The target is an iron-sulfur cluster biosynthesis family protein from Bacillaceae.

Target sequence: MEIVWEEQAIAKLTQLTDGKQGYVKLIYDSEDCGCGDDGVSTLWFISEPEGNEMVVKTNIGDMLVDQDKLIYMDEEMTIAWVEDFNSFRLKNKNGIINPFMHFYNWVK

Starting minibinder sequence: SEEEEELLERATEAVMAVVRLAREGGSRDEVRELIRRNAPYVRYFKDSRRRYRIFKQLARNNLSEDAVRMVLELVEEVV

The two are predicted to dock like this:
Amino acid sequence: MEIVWEEQAIAKLTQLTDGKQGYVKLIYDSEDCGCGDDGVSTLWFISEPEGNEMVVKTNIGDMLVDQDKLIYMDEEMTIAWVEDFNSFRLKNKNGIINPFMHFYNWVK
Amino acid sequence: SEEEEELLERATEAVMAVVRLAREGGSRDEVRELIRRNAPYVRYFKDSRRRYRIFKQLARNNLSEDAVRMVLELVEEVV
Repeated sequence: MEIVWEEQAIAKLTQLTDGKQGYVKLIYDSEDCGCGDDGVSTLWFISEPEGNEMVVKTNIGDMLVDQDKLIYMDEEMTIAWVEDFNSFRLKNKNGIINPFMHFYNWVK
Repeated sequence: SEEEEELLERATEAVMAVVRLAREGGSRDEVRELIRRNAPYVRYFKDSRRRYRIFKQLARNNLSEDAVRMVLELVEEVV
């Protein structure tokens, strides 16, 4: 498992985390409908690991991913930035996985 | 498949155009017509619970509450 952040996405992540220390976590959010197949990838910035994570190598350092959600992810993914809509985009070698991936900063 | 990947890319462009028009102050009739012209692509997003969640989030994060309501009403009306 490897994640590559594009340059524009790195810049926006730096801006959004505002120099604070924490962990970037890739979340697979499926809670709204009660079925597991509607999950939407999301980025969280958190102060401490929650304990269910696996560490994934990236070009900007380690990220966290829920261990039980790794089976839905490709071996190699890219995180891009969509400037016009202030949104990240999750991709793999075949194309777009989530065209509008949101970021939440939970760090105080 | 390659066809599914290309469809998602084109449909993504279509829903971005709809949201952009609404954000820029497009009238209800203008937004309706844009949705109609792109109906297969907008339908691709509507037909999946996951993709429709993504579309709703895109609208919610880029539009006023009234514009979100208008866009979603029009999607349900036209598609």

All structures and binding outcomes here are computed predictions, not laboratory measurements.

## Design 1: N61S

N61S leaves predicted binding about unchanged relative to the starting design. On binder helix 3, N61 hydrogen-bonds to target H102 and packs against it. The smaller serine keeps the bond but gives up the packing, which apparently matters little. The starting sequence remains the working design.

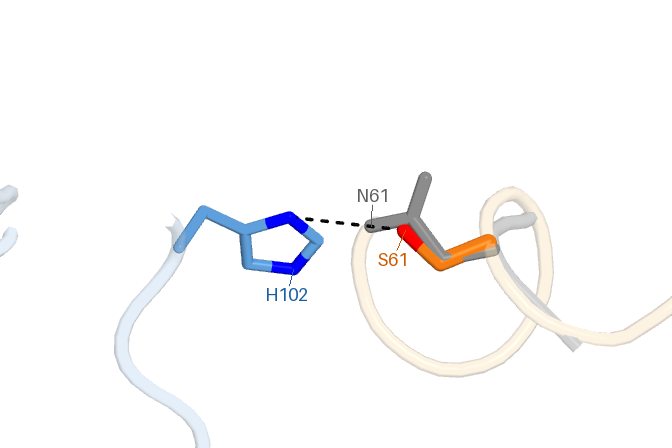
N61S beside target H102, with the old side chain gray, the new one orange and target residues blue. Here and below, any dashes link polar atoms that lie close in one sampled model; the text counts only contacts that most of the models share.

## Design 2: E9S+R50Y

E9S+R50Y is predicted to be strongly unfavorable for binding. Binder E9 only grazes target I96, whereas R50, on helix 3, lies against target D38 and G39 and hydrogen-bonds to the backbone of G39 and I97. The variant cannot be placed reliably. Tyrosine may be a poor substitute for flexible, positive arginine beside an acidic loop, but the edits are not tested separately. Both are dropped.

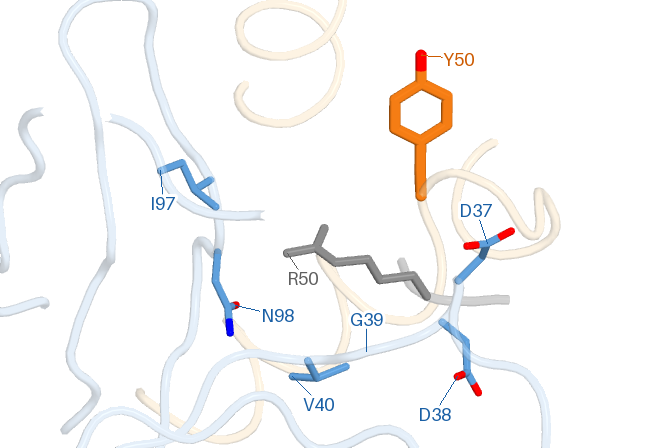
R50Y overlaid on the earlier pose, near target D38, G39 and I97.

## Design 3: M16E

The M16E variant shows better predicted binding. On binder helix 1, M16 rests against target F85 and F100. Glutamate preserves that packing and adds a salt bridge to target R89. It probably suits the site because its carbon stem can lie along the rings while its negative tip reaches the arginine. M16E joins the working design.

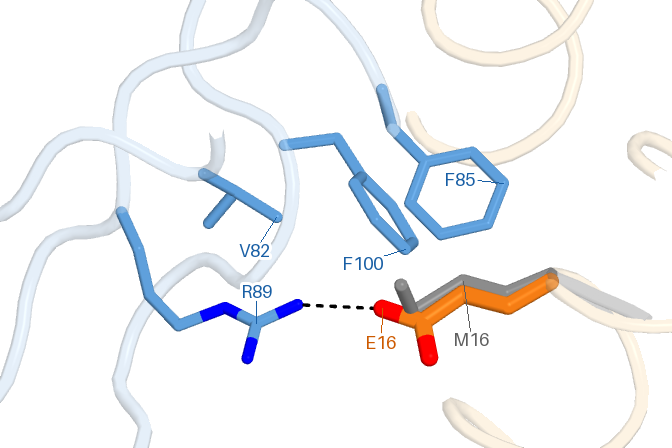
M16E with target F85, R89 and F100.

## Design 4: Q57R

With Q57R, predicted affinity falls sharply. Binder Q57, on helix 3, lightly brushes target V40, F100 and H102, and the variant has no dependable pose. Such faint contacts do not explain the loss, though arginine's length or charge may be hard to accommodate. Q57 stays.

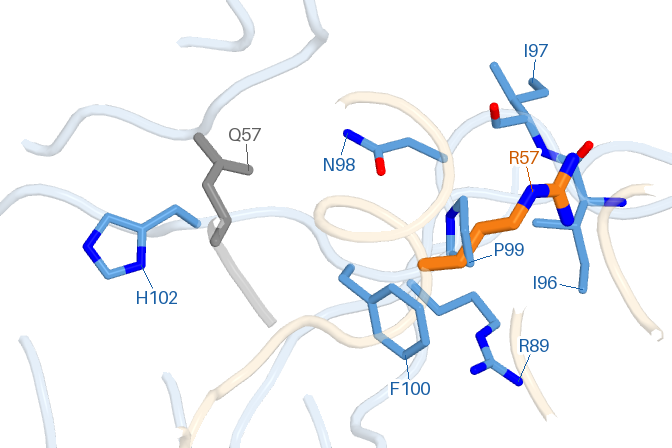
Q57R overlaid on the earlier pose, near target F100 and H102.

## Design 5: R49F+R53H

R49F+R53H weakens predicted binding relative to the working design. On binder helix 3, R49 forms salt bridges with target D32 and D38. R53 forms them with D29 and E31 and also hydrogen-bonds to the backbone of D29 and D38. Afterward, F49 merely packs on target E31, and H53 on V40. Helix 1 also loses contacts with target I96 and F85. Removing positive charge opposite an acidic patch is the likely cost, though each edit's share is unknown. Both arginines stay.

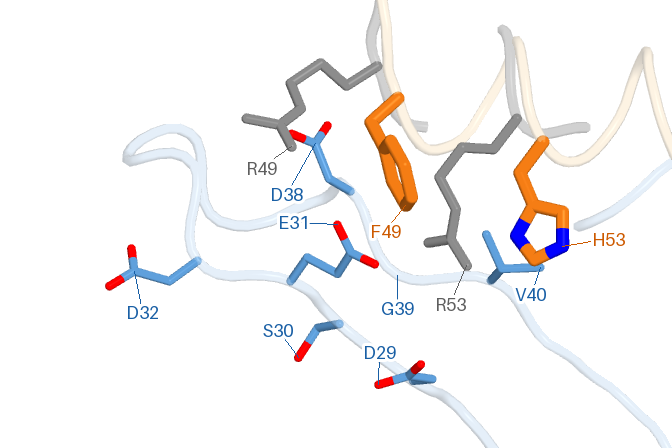
R49F+R53H beside target D29, E31, D32, D38 and V40.

## Design 6: E16D

E16D is strongly unfavorable for predicted binding, and the variant finds no reliable pose. Aspartate has the charge of binder E16 but is one carbon shorter, so it may be unable to lie along target F85 and F100 while reaching R89. Charge alone seems insufficient, and E16 stays.

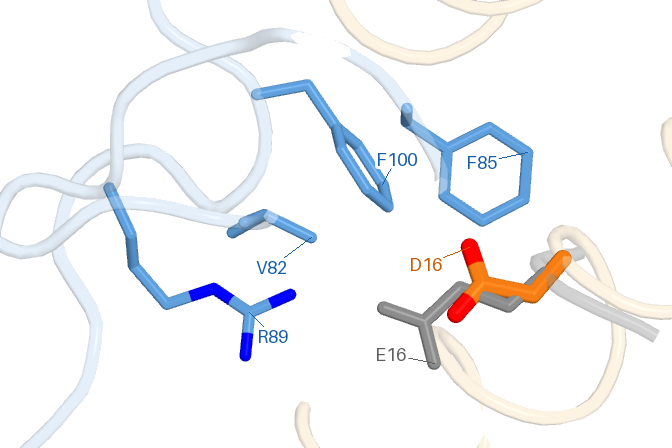
E16D with target F85, R89 and F100.

## Design 7: E16H

The E16H variant shows much poorer predicted binding. Binder H16 hydrogen-bonds to target D84 and packs on D84 and F85, but the contacts with F100 and R89 are gone. Binder R20 also stops packing on F85, and N62 loses a bond to its backbone. Taken together, the variants suggest that position 16 needs a long, flexible side chain, with negative charge as a bonus. E16 is retained.

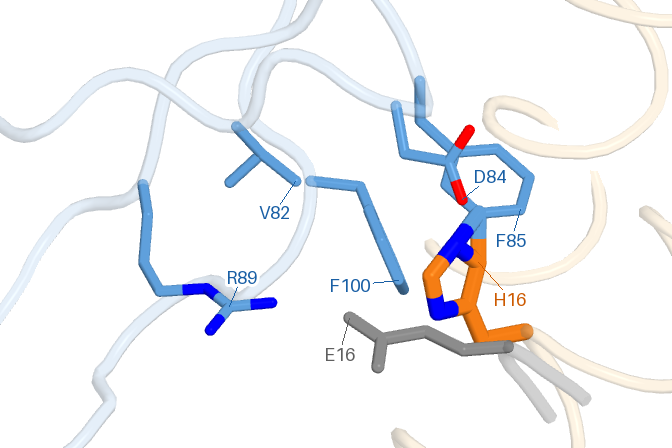
E16H with target D84, F85, R89 and F100.

## Design 8: T12V

With T12V, predicted affinity rises sharply. Both the old and new side chains, on binder helix 1, pack against target P99 and F100. Valine has nearly the shape of threonine, with a methyl in place of the hydroxyl. Since the partners are unchanged, the gain plausibly comes from no longer burying a polar group against nonpolar rings. T12V joins M16E in the working design.

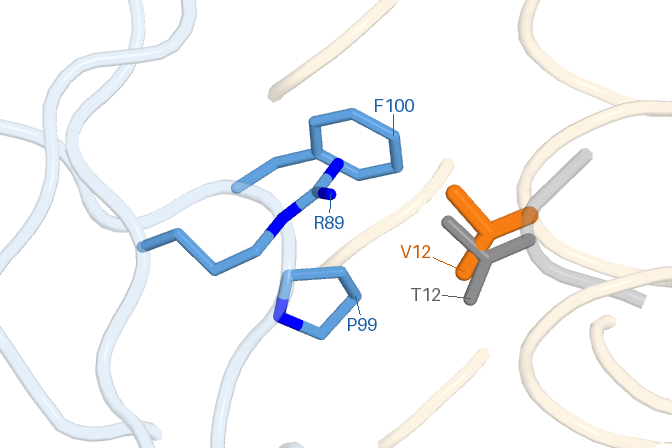
T12V with target R89, P99 and F100.

## Design 9: Q57N

Q57N weakens predicted binding. In the current working design, binder Q57 packs on target H102 and hydrogen-bonds to Y104. The shorter asparagine still packs on H102 but bonds to it in place of Y104, and binder V19 loses contact with target F85. With arginine also faring badly, glutamine may offer the best-fitting reach of the three. It stays.

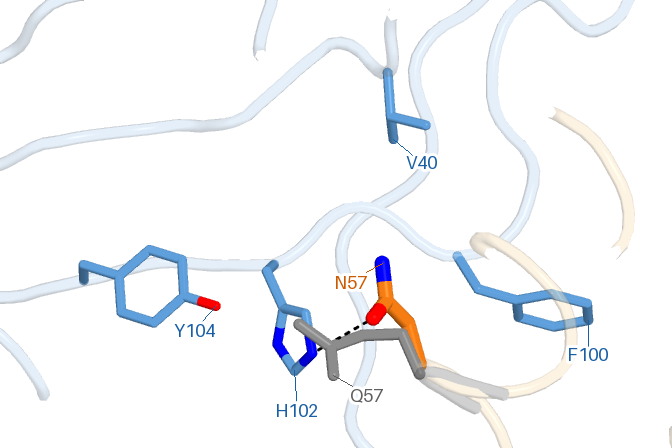
Q57N with target H102 and Y104.

## Design 10: L8M+A17R

L8M+A17R is predicted to be highly unfavorable for binding. Both positions lie on binder helix 1, where L8 packs on target I96 and A17 has no consistent target contact. No trustworthy pose emerges, so contacts cannot show which edit is responsible. The pair is set aside.

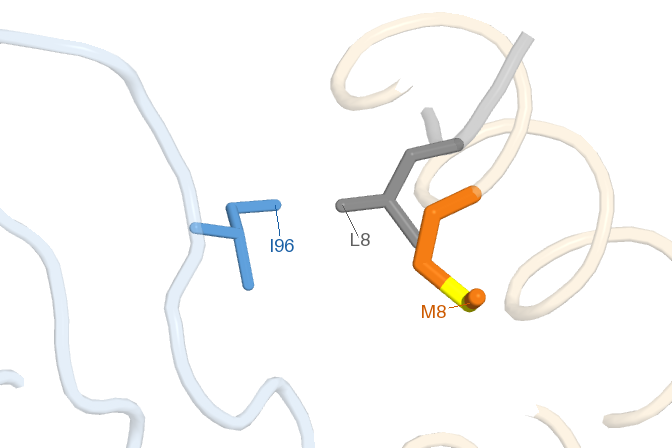
L8M overlaid on the earlier pose, beside target I96.

## Design 11: L8M+V68T

The L8M+V68T variant shows better predicted binding. Binder M8 packs on target I96 as leucine did, while position 68, on helix 4, makes no steady target contact before or after. Binder N62 loses hydrogen bonds to target F85 and N86. These contacts do not explain the gain, and neither edit can be credited alone. Methionine is evidently tolerated, however, which casts suspicion on A17R in the previous design. Both L8M and V68T enter the working design.

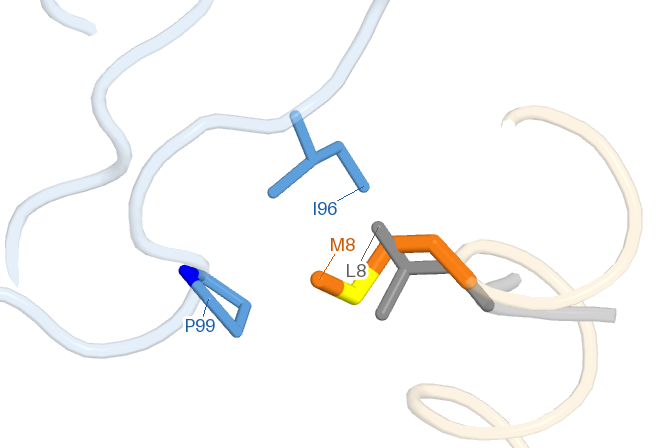
L8M with target I96 and P99.

## Design 12: N61S+N62H

With N61S+N62H, predicted affinity stays about where it was. Binder S61 again keeps the hydrogen bond to target H102 without the packing. Next door, H62 packs on target F85 as asparagine did and adds a bond to its backbone, while binder Q57 stops packing on H102. The gains and losses may offset each other. Neither edit is kept.

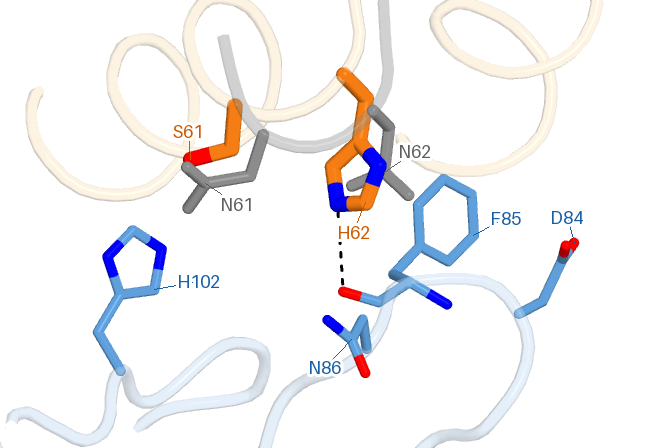
N61S+N62H with target F85, N86 and H102.

## Design 13: V19L

V19L lowers predicted binding relative to the working design. Valine and leucine both pack on target F85 from binder helix 1. Elsewhere, binder R49 gains a salt bridge to target D37, and N62 a bond to the F85 backbone, so the contacts do not account for the decline. The larger leucine may simply fit less well against the ring. V19 stays.

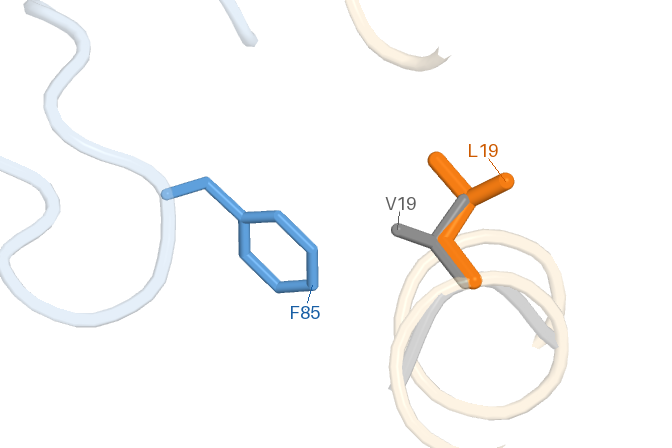
V19L beside target F85.

## Design 14: F45K

F45K is strongly unfavorable for predicted binding. From binder helix 2, F45 packs against target P99, a typical pairing of an aromatic ring with proline. Lysine makes no lasting target contact. Binder N61 and N62 gain hydrogen bonds to the target stretch from F85 to S87, while N61 stops packing on H102. Losing the nonpolar cover on P99 is a plausible cause, and F45 is retained.

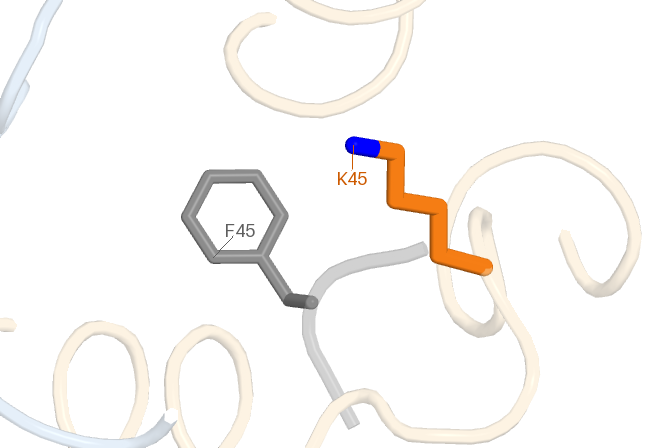
F45K with the old binder overlaid on the new pose and no target residue near enough to draw.

## Design 15: E5R+N61S

The E5R+N61S variant shows essentially unchanged predicted binding. Near the start of binder helix 1, E5 rests on target N94, and arginine shifts that contact to G95. Neither forms a salt bridge, which may be why reversing the charge is tolerated. Binder S61 now only skims target H102. The working design stands.

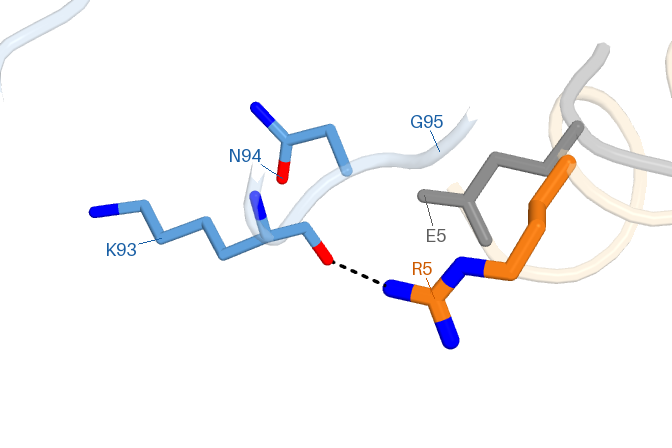
E5R beside target K93, N94 and G95.

## Design 16: N61S+L72I

With N61S+L72I, predicted affinity holds roughly steady. Binder S61 trades asparagine's hydrogen bond and packing for a glancing contact with target H102, suggesting that neither is essential. Position 72, on helix 4, has no persistent target contact as leucine or isoleucine. Neither edit is carried forward.

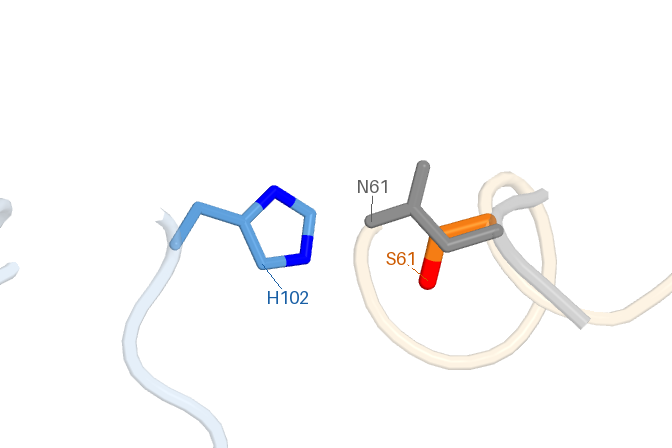
N61S beside target H102.

## What the predictions favor

The best design overall is design 11, carrying L8M+T12V+M16E+V68T. It is predicted to bind far better than the starting design, with a confidently modelled interface.

Final sequence: SEEEEELMERAVEAVEAVVRLAREGGSRDEVRELIRRNAPYVRYFKDSRRRYRIFKQLARNNLSEDATRMVLELVEEVV

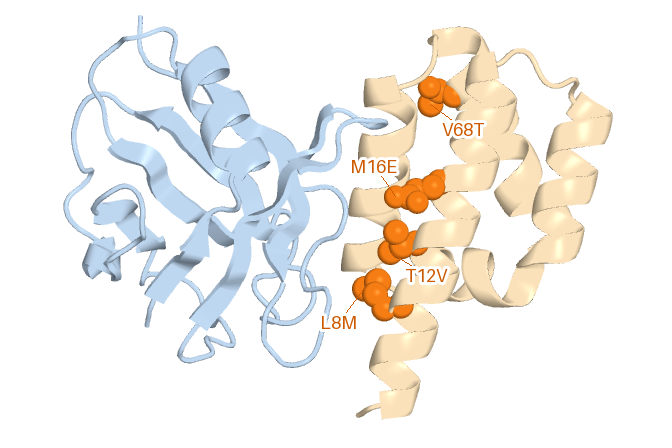
The final complex, with the target pale blue, the binder pale orange and side chains that differ from the start as orange spheres.

The predictions favor well-fitted nonpolar cover for target F85, I96, P99 and F100. On the binder, that means valine at 12, valine over leucine at 19, phenylalanine at 45, and methionine or leucine at 8. Binder V15, I54 and L58 complete this surface, though they are never varied.

Around it, the predictions favor complementary charges with enough reach. Binder E16 spans the aromatic rings to meet target R89, while arginines 49, 50 and 53 face the acidic stretch from target D29 to D38. Binder R20 and R23, also unvaried, pair with target D84. Near target H102, glutamine is preferred at binder position 57, while positions 5, 61 and 62 tolerate the substitutions tried.

The changes to avoid are a hydroxyl at 12, aspartate or histidine at 16, lysine at 45, arginine or asparagine at 57, and probably arginine at 17 or ring-bearing replacements for the helix 3 arginines.